The target is an HPt domain-containing protein, named for the helical histidine phosphotransfer fold known from phosphorelay signalling. The site is a helical surface with a patch of aromatic and aliphatic side chains, bordered by charged ones. The binder is a minibinder of 64 residues that lays two helices against it. All structures and outcomes described here are computed predictions, and none is an experimental measurement.

Target sequence: MVDQVAVLLPDESAGLEPERLEALYARLGPKEGEDVVCRAMEELAFRLGQAQRFHDAGDDDGLIGCIRALGAIADQIGMCALRRVAEDVVQCARDGDPVALAATLARLARLGERSLYAIWDLQDVTV

Starting binder sequence: RSRRAREFRRFLPELMREARDFVADILARFADGDEDEKDVEEAVDAAYRAFIRSRFREFRRARR

The two are predicted to dock like this:
Amino acid sequence: MVDQVAVLLPDESAGLEPERLEALYARLGPKEGEDVVCRAMEELAFRLGQAQRFHDAGDDDGLIGCIRALGAIADQIGMCALRRVAEDVVQCARDGDPVALAATLARLARLGERSLYAIWDLQDVTV
Amino acid sequence: RSRRAREFRRFLPELMREARDFVADILARFADGDEDEKDVEEAVDAAYRAFIRSRFREFRRARR
Repeated sequence: MVDQVAVLLPDESAGLEPERLEALYARLGPKEGEDVVCRAMEELAFRLGQAQRFHDAGDDDGLIGCIRALGAIADQIGMCALRRVAEDVVQCARDGDPVALAATLARLARLGERSLYAIWDLQDVTV
Repeated sequence: RSRRAREFRRFLPELMREARDFVADILARFADGDEDEKDVEEAVDAAYRAFIRSRFREFRRARR
């Protein structure tokens, strides 16, 4: 219930769960936490590009594997909206619906970019 | 927004475009080769990861 009120933020691209990041920093400390988050950002950027390459090649199996890895990273660092869209992409690919796949992948790319901006902004303020 | 936030917003789209171009160049070199398709994929992925990691480190170091 309370979590749903917090999700009423006007910007879909800012669907971060700050509790997940706070827990990560509390467990690892600021230096190791920053390293983990930065490496997750690098991997997300890689996976976003890889997903587009698989899609362009028509390699749906490669795409599914790539997007599932992206979703796991998103979950680890509290990018809940990004994880949800990643699940939608996987479902569209499994359903064999090329119009829906293209649309959800485009949405994933836009949200991924916004999510990376949001995470960077949080680190920028912390550091 | 801070200067660092604006700089990152300029950096990320440029990185993604440059990485895409970099990968396209690698793939073009293998287009006439007889290399195994799996070996090419692994080489491309490794190069792509290295490119992105290098550019992130460069960006972060320049900010210090």

In the starting model, the binder's first helix lies along the target's Glu113, Leu116, Tyr117 and Trp120, while its second runs across the target's Cys38, Met41, Glu42, Ala45 and Phe46. Each variant makes a single change to the current lead, initially this starting design, and is compared with it.

The first variant changes the binder's Arg4 to Lys. Early in the first helix, this arginine packs against the target's Asp124 and forms a salt bridge with it, while its backbone hydrogen-bonds to the target's Trp120. Predicted affinity is about the same, and the change is not kept. Lysine reproduces all of these contacts, which suggests that either long, positively charged side chain can serve beside this aspartate.

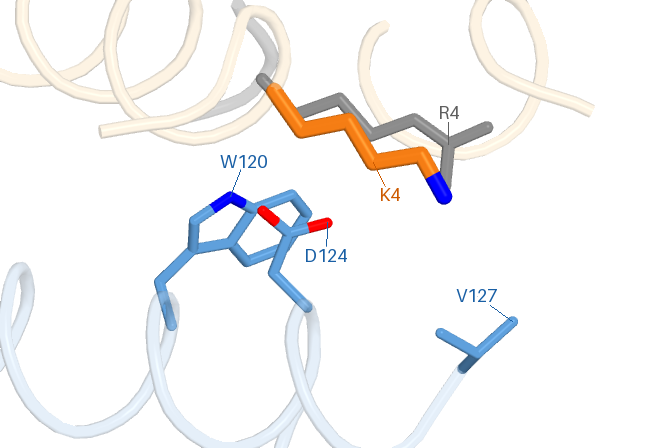
Arg4 to Lys beside the target's Trp120, Asp124 and Val127, with the old side chain in gray, the new one in orange and target residues in blue. In every panel, a dashed line is a polar contact in that particular model; the text counts only contacts that most of the models share.

In the second helix, the binder's Asp45 is changed to Glu. The aspartate packs on the target's Phe46, hydrogen-bonds to its Gln50 and forms a salt bridge with its Arg53. The modelled interface improves, and this variant becomes the current lead. Glutamate keeps the Phe46 packing but gives up both polar links. Elsewhere, the binder's own Arg53 now packs on the target's Glu42, and the binder's Arg63 on the target's Trp120. The longer side chain may let the helix settle more favorably, although the local contacts alone do not explain the gain.

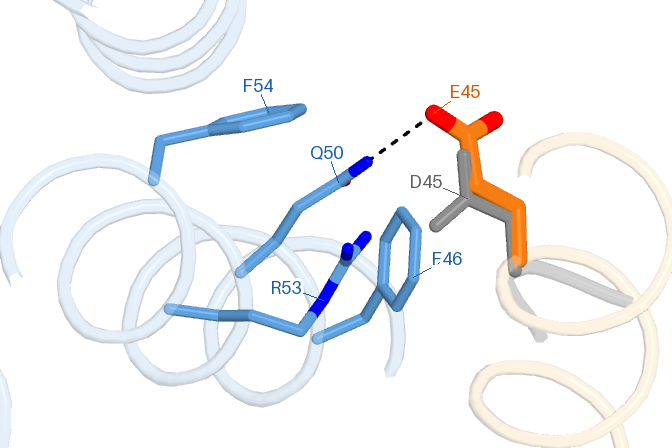
Asp45 to Glu, shown with the target's Phe46, Gln50, Arg53 and Phe54.

Further along that helix, the binder's Phe56, which rests on the target's Met41 and Glu42, is changed to Met. Computed binding goes down, so phenylalanine stays. Methionine reaches the same residues, and small packing contacts come and go elsewhere. A plausible reading is that a broad, rigid ring covers this surface better than a thin, flexible chain, even though both are hydrophobic.

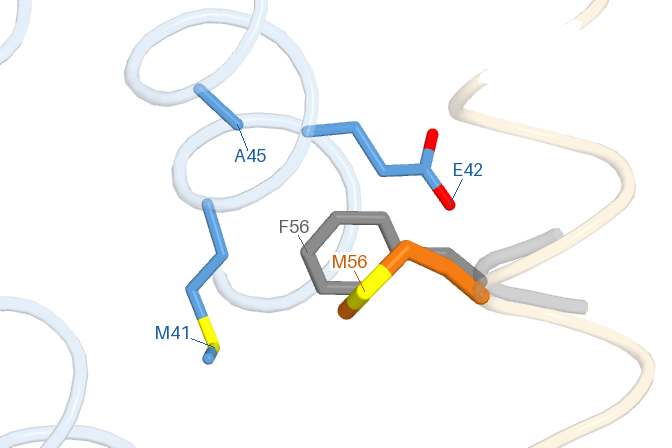
Phe56 to Met, with the target's Met41, Glu42 and Ala45.

The next variant changes the binder's Met16 to His, at a position in the first helix that packs on the target's Ala45. The prediction barely distinguishes it from the current lead, which stands. Histidine also packs on Ala45, though a few contacts from the second helix drop away, including that of the binder's Ile52 with the same alanine. The position seems able to accept a more polar side chain of similar bulk.

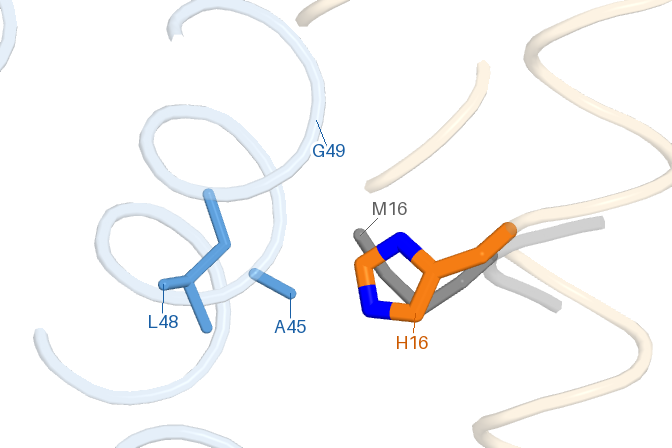
Met16 to His near the target's Ala45, Leu48 and Gly49.

The binder's Glu41, in the second helix, is changed to Phe. In the current lead, this glutamate forms a salt bridge with the target's Arg53 and packs on its Phe54. Computed binding holds level, and the change is set aside. The ring loses both contacts and only grazes the target's Ala57, while the binder's Val23 and Tyr48 pick up packing on the target's Arg53. Either the salt bridge contributes little or the new packing makes up for it.

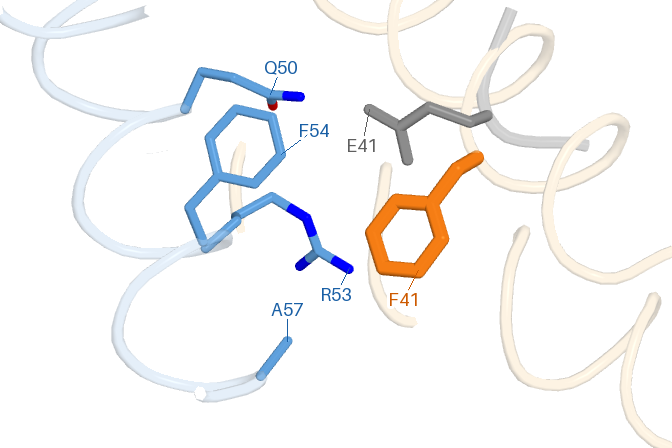
Glu41 to Phe, drawn with the target's Gln50, Arg53, Phe54 and Ala57.

Back in the first helix, the binder's Ala5 is changed to Thr. The alanine makes only glancing contact with the target's Trp120, Asp121 and Asp124. This variant comes out behind in the prediction and is dropped. Threonine gains a hydrogen bond to Asp121, but the backbone of the binder's Arg4 loses its bond to Trp120. A side chain that branches next to the backbone is less comfortable in a helix than alanine, and it may displace this segment enough to outweigh the added bond.

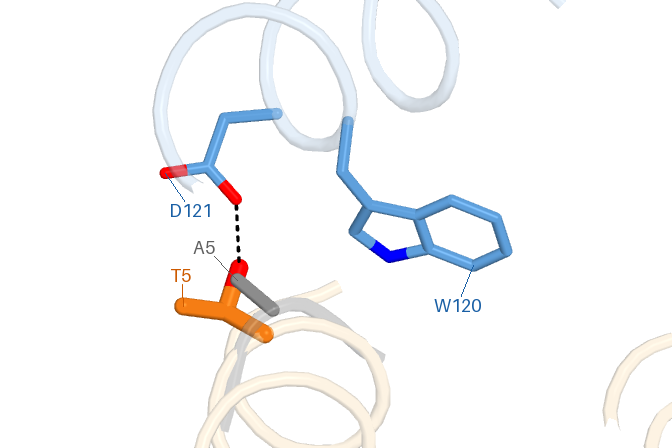
Ala5 to Thr beside the target's Trp120 and Asp121.

Another variant changes the binder's Arg20 to Ala, at a first-helix position with no persistent contact to the target. Predicted affinity is essentially unchanged, and the current lead remains. Alanine makes no lasting contact either, so the likely explanation is that this side chain lies outside the interface.

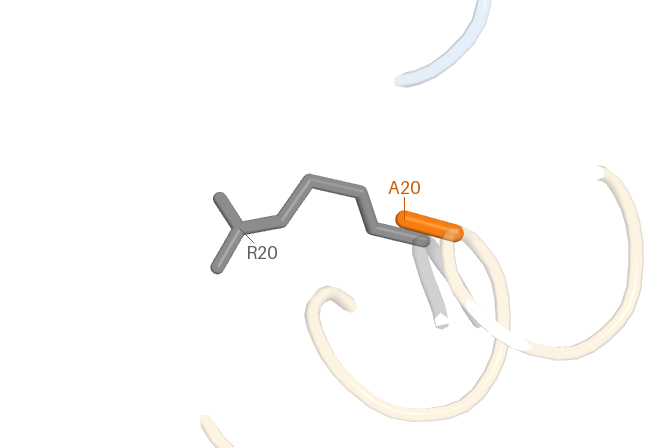
Arg20 to Ala, with no target residue near enough to be drawn.

The binder's Pro13, which brushes the target's Glu113 and Tyr117 from the first helix, is changed to Asp. The modelled interface deteriorates, and proline is retained. Aspartate puts a negative charge close to Glu113. The hydrogen bonds from the binder's Ser2 to the target's Asp124 and from the binder's Arg4 backbone to the target's Trp120 disappear, as does the packing of the binder's Ile52 on the target's Ala45. Charge repulsion probably shifts the helix, though removing a proline could also alter its shape.

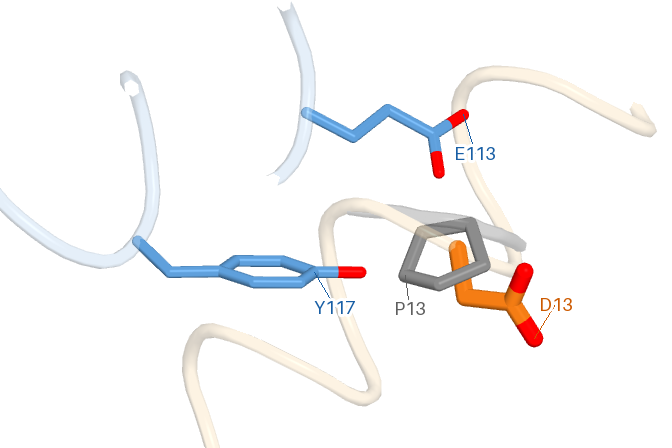
Pro13 to Asp, with the target's Glu113 and Tyr117.

Returning to the binder's position 5, a variant changes Ala5 to Pro, replacing the methyl group that skims the target's Trp120, Asp121 and Asp124. The change is predicted to destabilize the complex and is not adopted. Proline just touches Asp121, and the hydrogen bonds made by the binder's Ser2 and by its Arg4 backbone are lost. Threonine and proline each constrain the backbone, and each costs the Arg4 bond to Trp120. The start of this helix thus seems to need a geometry that alanine permits.

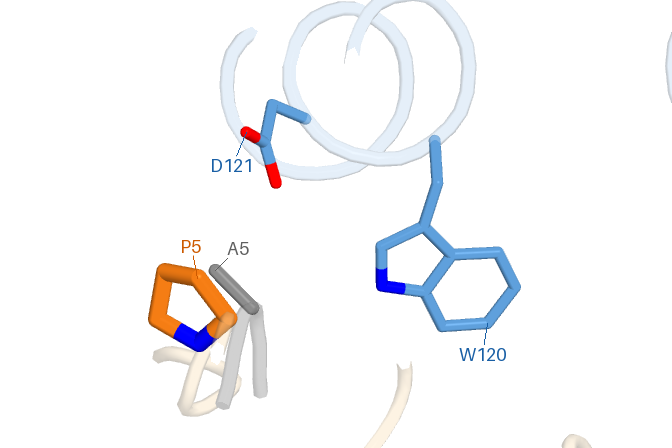
Ala5 to Pro next to the target's Trp120 and Asp121.

The binder's Leu12 is changed to Asn. From the first helix, this leucine packs against the target's Glu113, Leu116 and Tyr117. Predicted affinity is far lower, and leucine stays. The variant cannot be placed on the target with any confidence, so no new contacts can be described. Asparagine is close to leucine in shape, but its amide needs hydrogen-bonding partners. Burying it against a largely nonpolar surface would be costly, and the result suggests that Leu12 is a hydrophobic anchor.

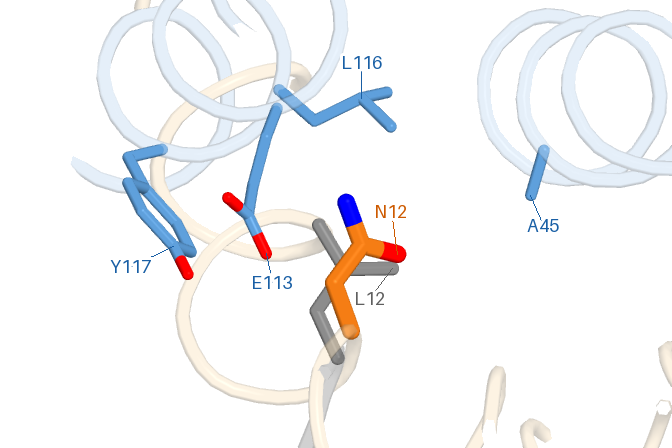
Leu12 to Asn, with the variant laid onto the earlier design's pose beside the target's Ala45, Glu113, Leu116 and Tyr117.

In the loop at the binder's amino terminus, Arg1 is changed to Lys. The arginine has only a passing contact with the target's Asp121. The two designs come out about even in the prediction, so the current lead is unchanged. Lysine has no stable contact with the target. Exchanging one positive residue for another at a probably mobile chain end would be expected to matter little.

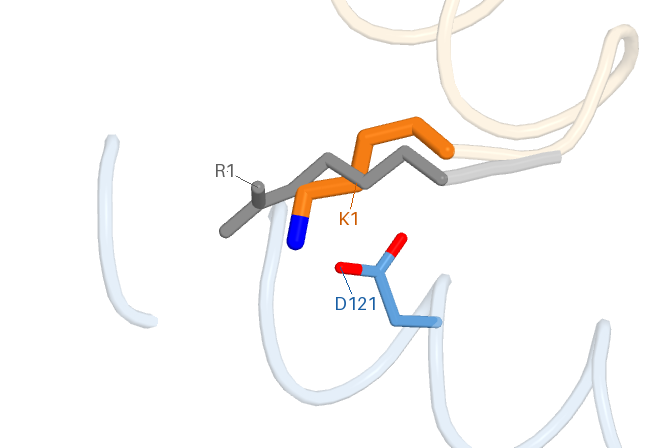
Arg1 to Lys, shown with the target's Asp121.

The binder's Arg9, in the first helix, is changed to Ile. The arginine packs on the target's Tyr117 and forms a salt bridge with its Asp121. Computed binding goes down sharply, and the change is discarded. Isoleucine still packs on Tyr117 but cannot pair with Asp121, which points to the lost salt bridge as the main cost. Arginine suits this spot because its aliphatic stem can lie on the ring while its charged tip reaches the carboxylate.

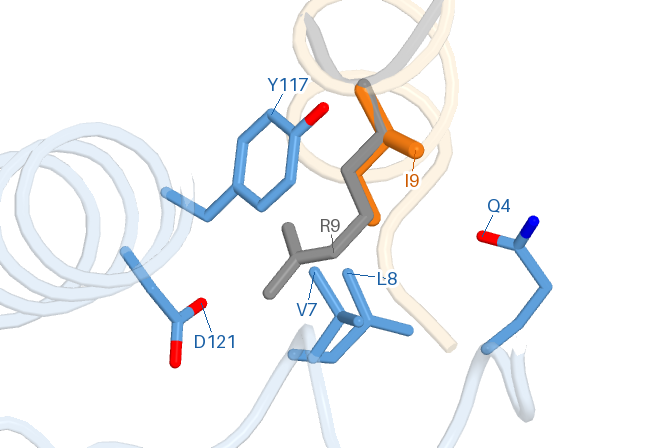
Arg9 to Ile among the target's Gln4, Val7, Leu8, Tyr117 and Asp121.

Near the end of the second helix, the binder's Arg63 is changed to Met. In the current lead, the arginine packs on the target's Trp120 and forms a salt bridge with its Asp124. Predicted affinity is higher, and this variant becomes the current lead, carrying Glu45 with it. Methionine itself only grazes Trp120. The binder's Arg4, however, now packs on that tryptophan and adds a hydrogen bond to its backbone. Both arginines had contacted Trp120 and Asp124, so removing one may relieve crowding of positive charge and let the other sit more closely.

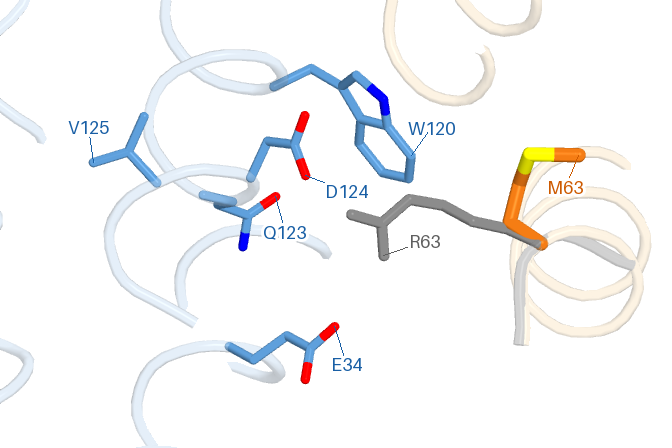
Arg63 to Met, with the target's Glu34, Trp120, Gln123, Asp124 and Val125.

The binder's Ser54, a second-helix residue with no regular contact to the target, is changed to Glu. Computed binding stays much as it was, and the change is not carried forward. Glutamate finds no steady partner on the target either, so its charge is presumably left in solvent.

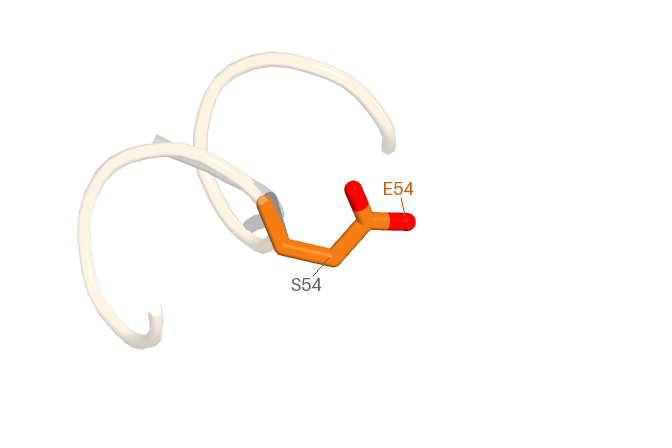
Ser54 to Glu, with no target residue within drawing range.

The binder's Arg4 is now changed to Phe. In the current lead, the arginine packs on the target's Trp120, Gln123 and Asp124 and hydrogen-bonds to the Trp120 backbone, while its own backbone also bonds to that tryptophan. The modelled interface deteriorates greatly, and arginine is kept. Phenylalanine retains only the bond made by the binder's backbone. Since lysine was tolerated in the starting design, this position appears to need a long, flexible, positive side chain, which fits the polar, acidic edge of the site in a way that a rigid, nonpolar ring does not.

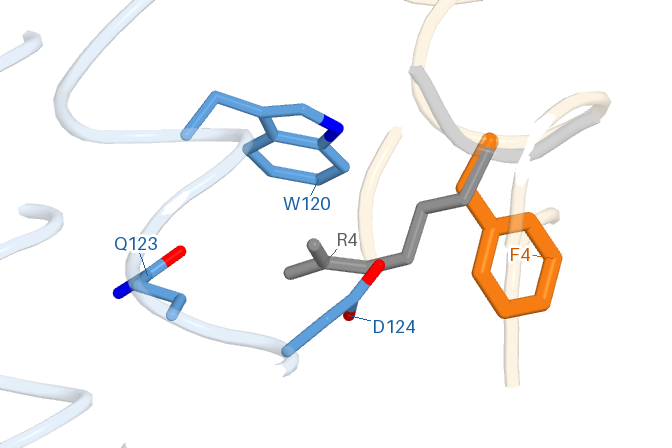
Arg4 to Phe beside the target's Trp120, Gln123 and Asp124.

The binder's Glu41, which forms a salt bridge with the target's Arg53, is changed to Gln. Predicted affinity is about level, and the current lead stands. Glutamine hydrogen-bonds to the same arginine. The binder's Val23 also packs on it, and the binder's Phe56 reaches the target's Ala45. With both glutamine and phenylalanine tolerated, a negative charge seems unnecessary at this position.

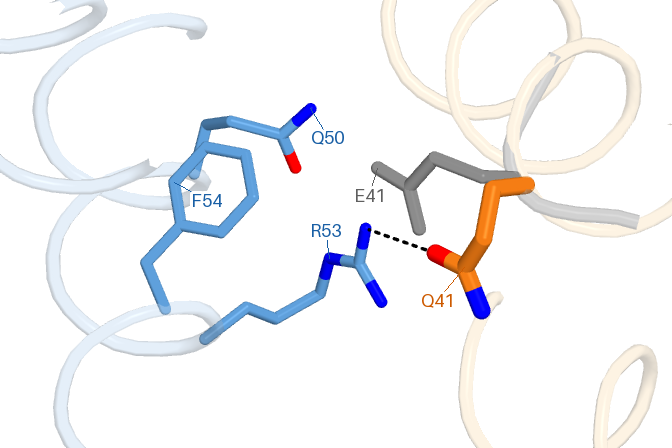
Glu41 to Gln, with the target's Gln50, Arg53 and Phe54.

The best design overall carries Asp45 to Glu and Arg63 to Met. It comes out ahead of the starting design in the prediction, and its interface is modelled with confidence. In this model, the binder's Glu45 packs on the target's Gln50 and hydrogen-bonds to it.

Final binder sequence: RSRRAREFRRFLPELMREARDFVADILARFADGDEDEKDVEEAVEAAYRAFIRSRFREFRRAMR

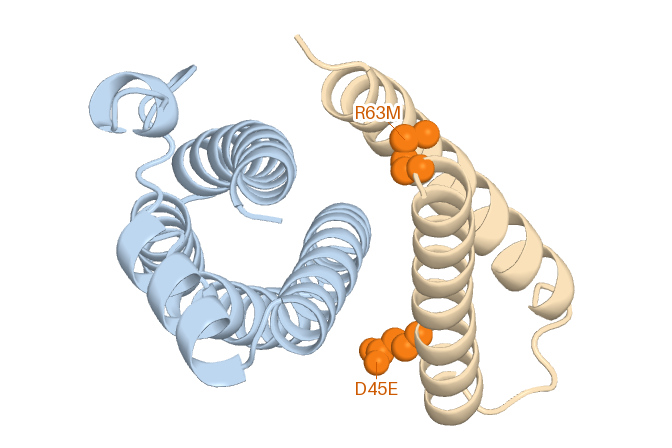
The whole final complex, with the target in pale blue, the binder in pale orange and the side chains that differ from the start as orange spheres.

Against this target, the predictions favor a hydrophobic center with well-placed positive charges along its acidic edge. The strongest evidence concerns the binder's first helix. Position 12 calls for a nonpolar side chain such as leucine against the target's Leu116 and Tyr117, position 9 for an arginine reaching the target's Asp121, and position 4 for arginine or lysine beside the target's Asp124. In the second helix, phenylalanine is preferred to methionine at 56, glutamate to aspartate at 45, and methionine to arginine at 63. The binder's Phe8, Tyr48, Ile52 and Phe59 also pack on the target, although no variant tests them. Binder positions 1, 16, 20, 41 and 54 tolerate the changes tried.

The predictions argue against a polar residue at binder position 12, nonpolar replacements at 4 or 9, threonine or proline in place of the small alanine at 5, and an acidic residue at 13 facing the target's Glu113. They also suggest judging each polar contact by its effect on its neighbors, since a design can add a hydrogen bond and fall behind, or give up a salt bridge and come out ahead.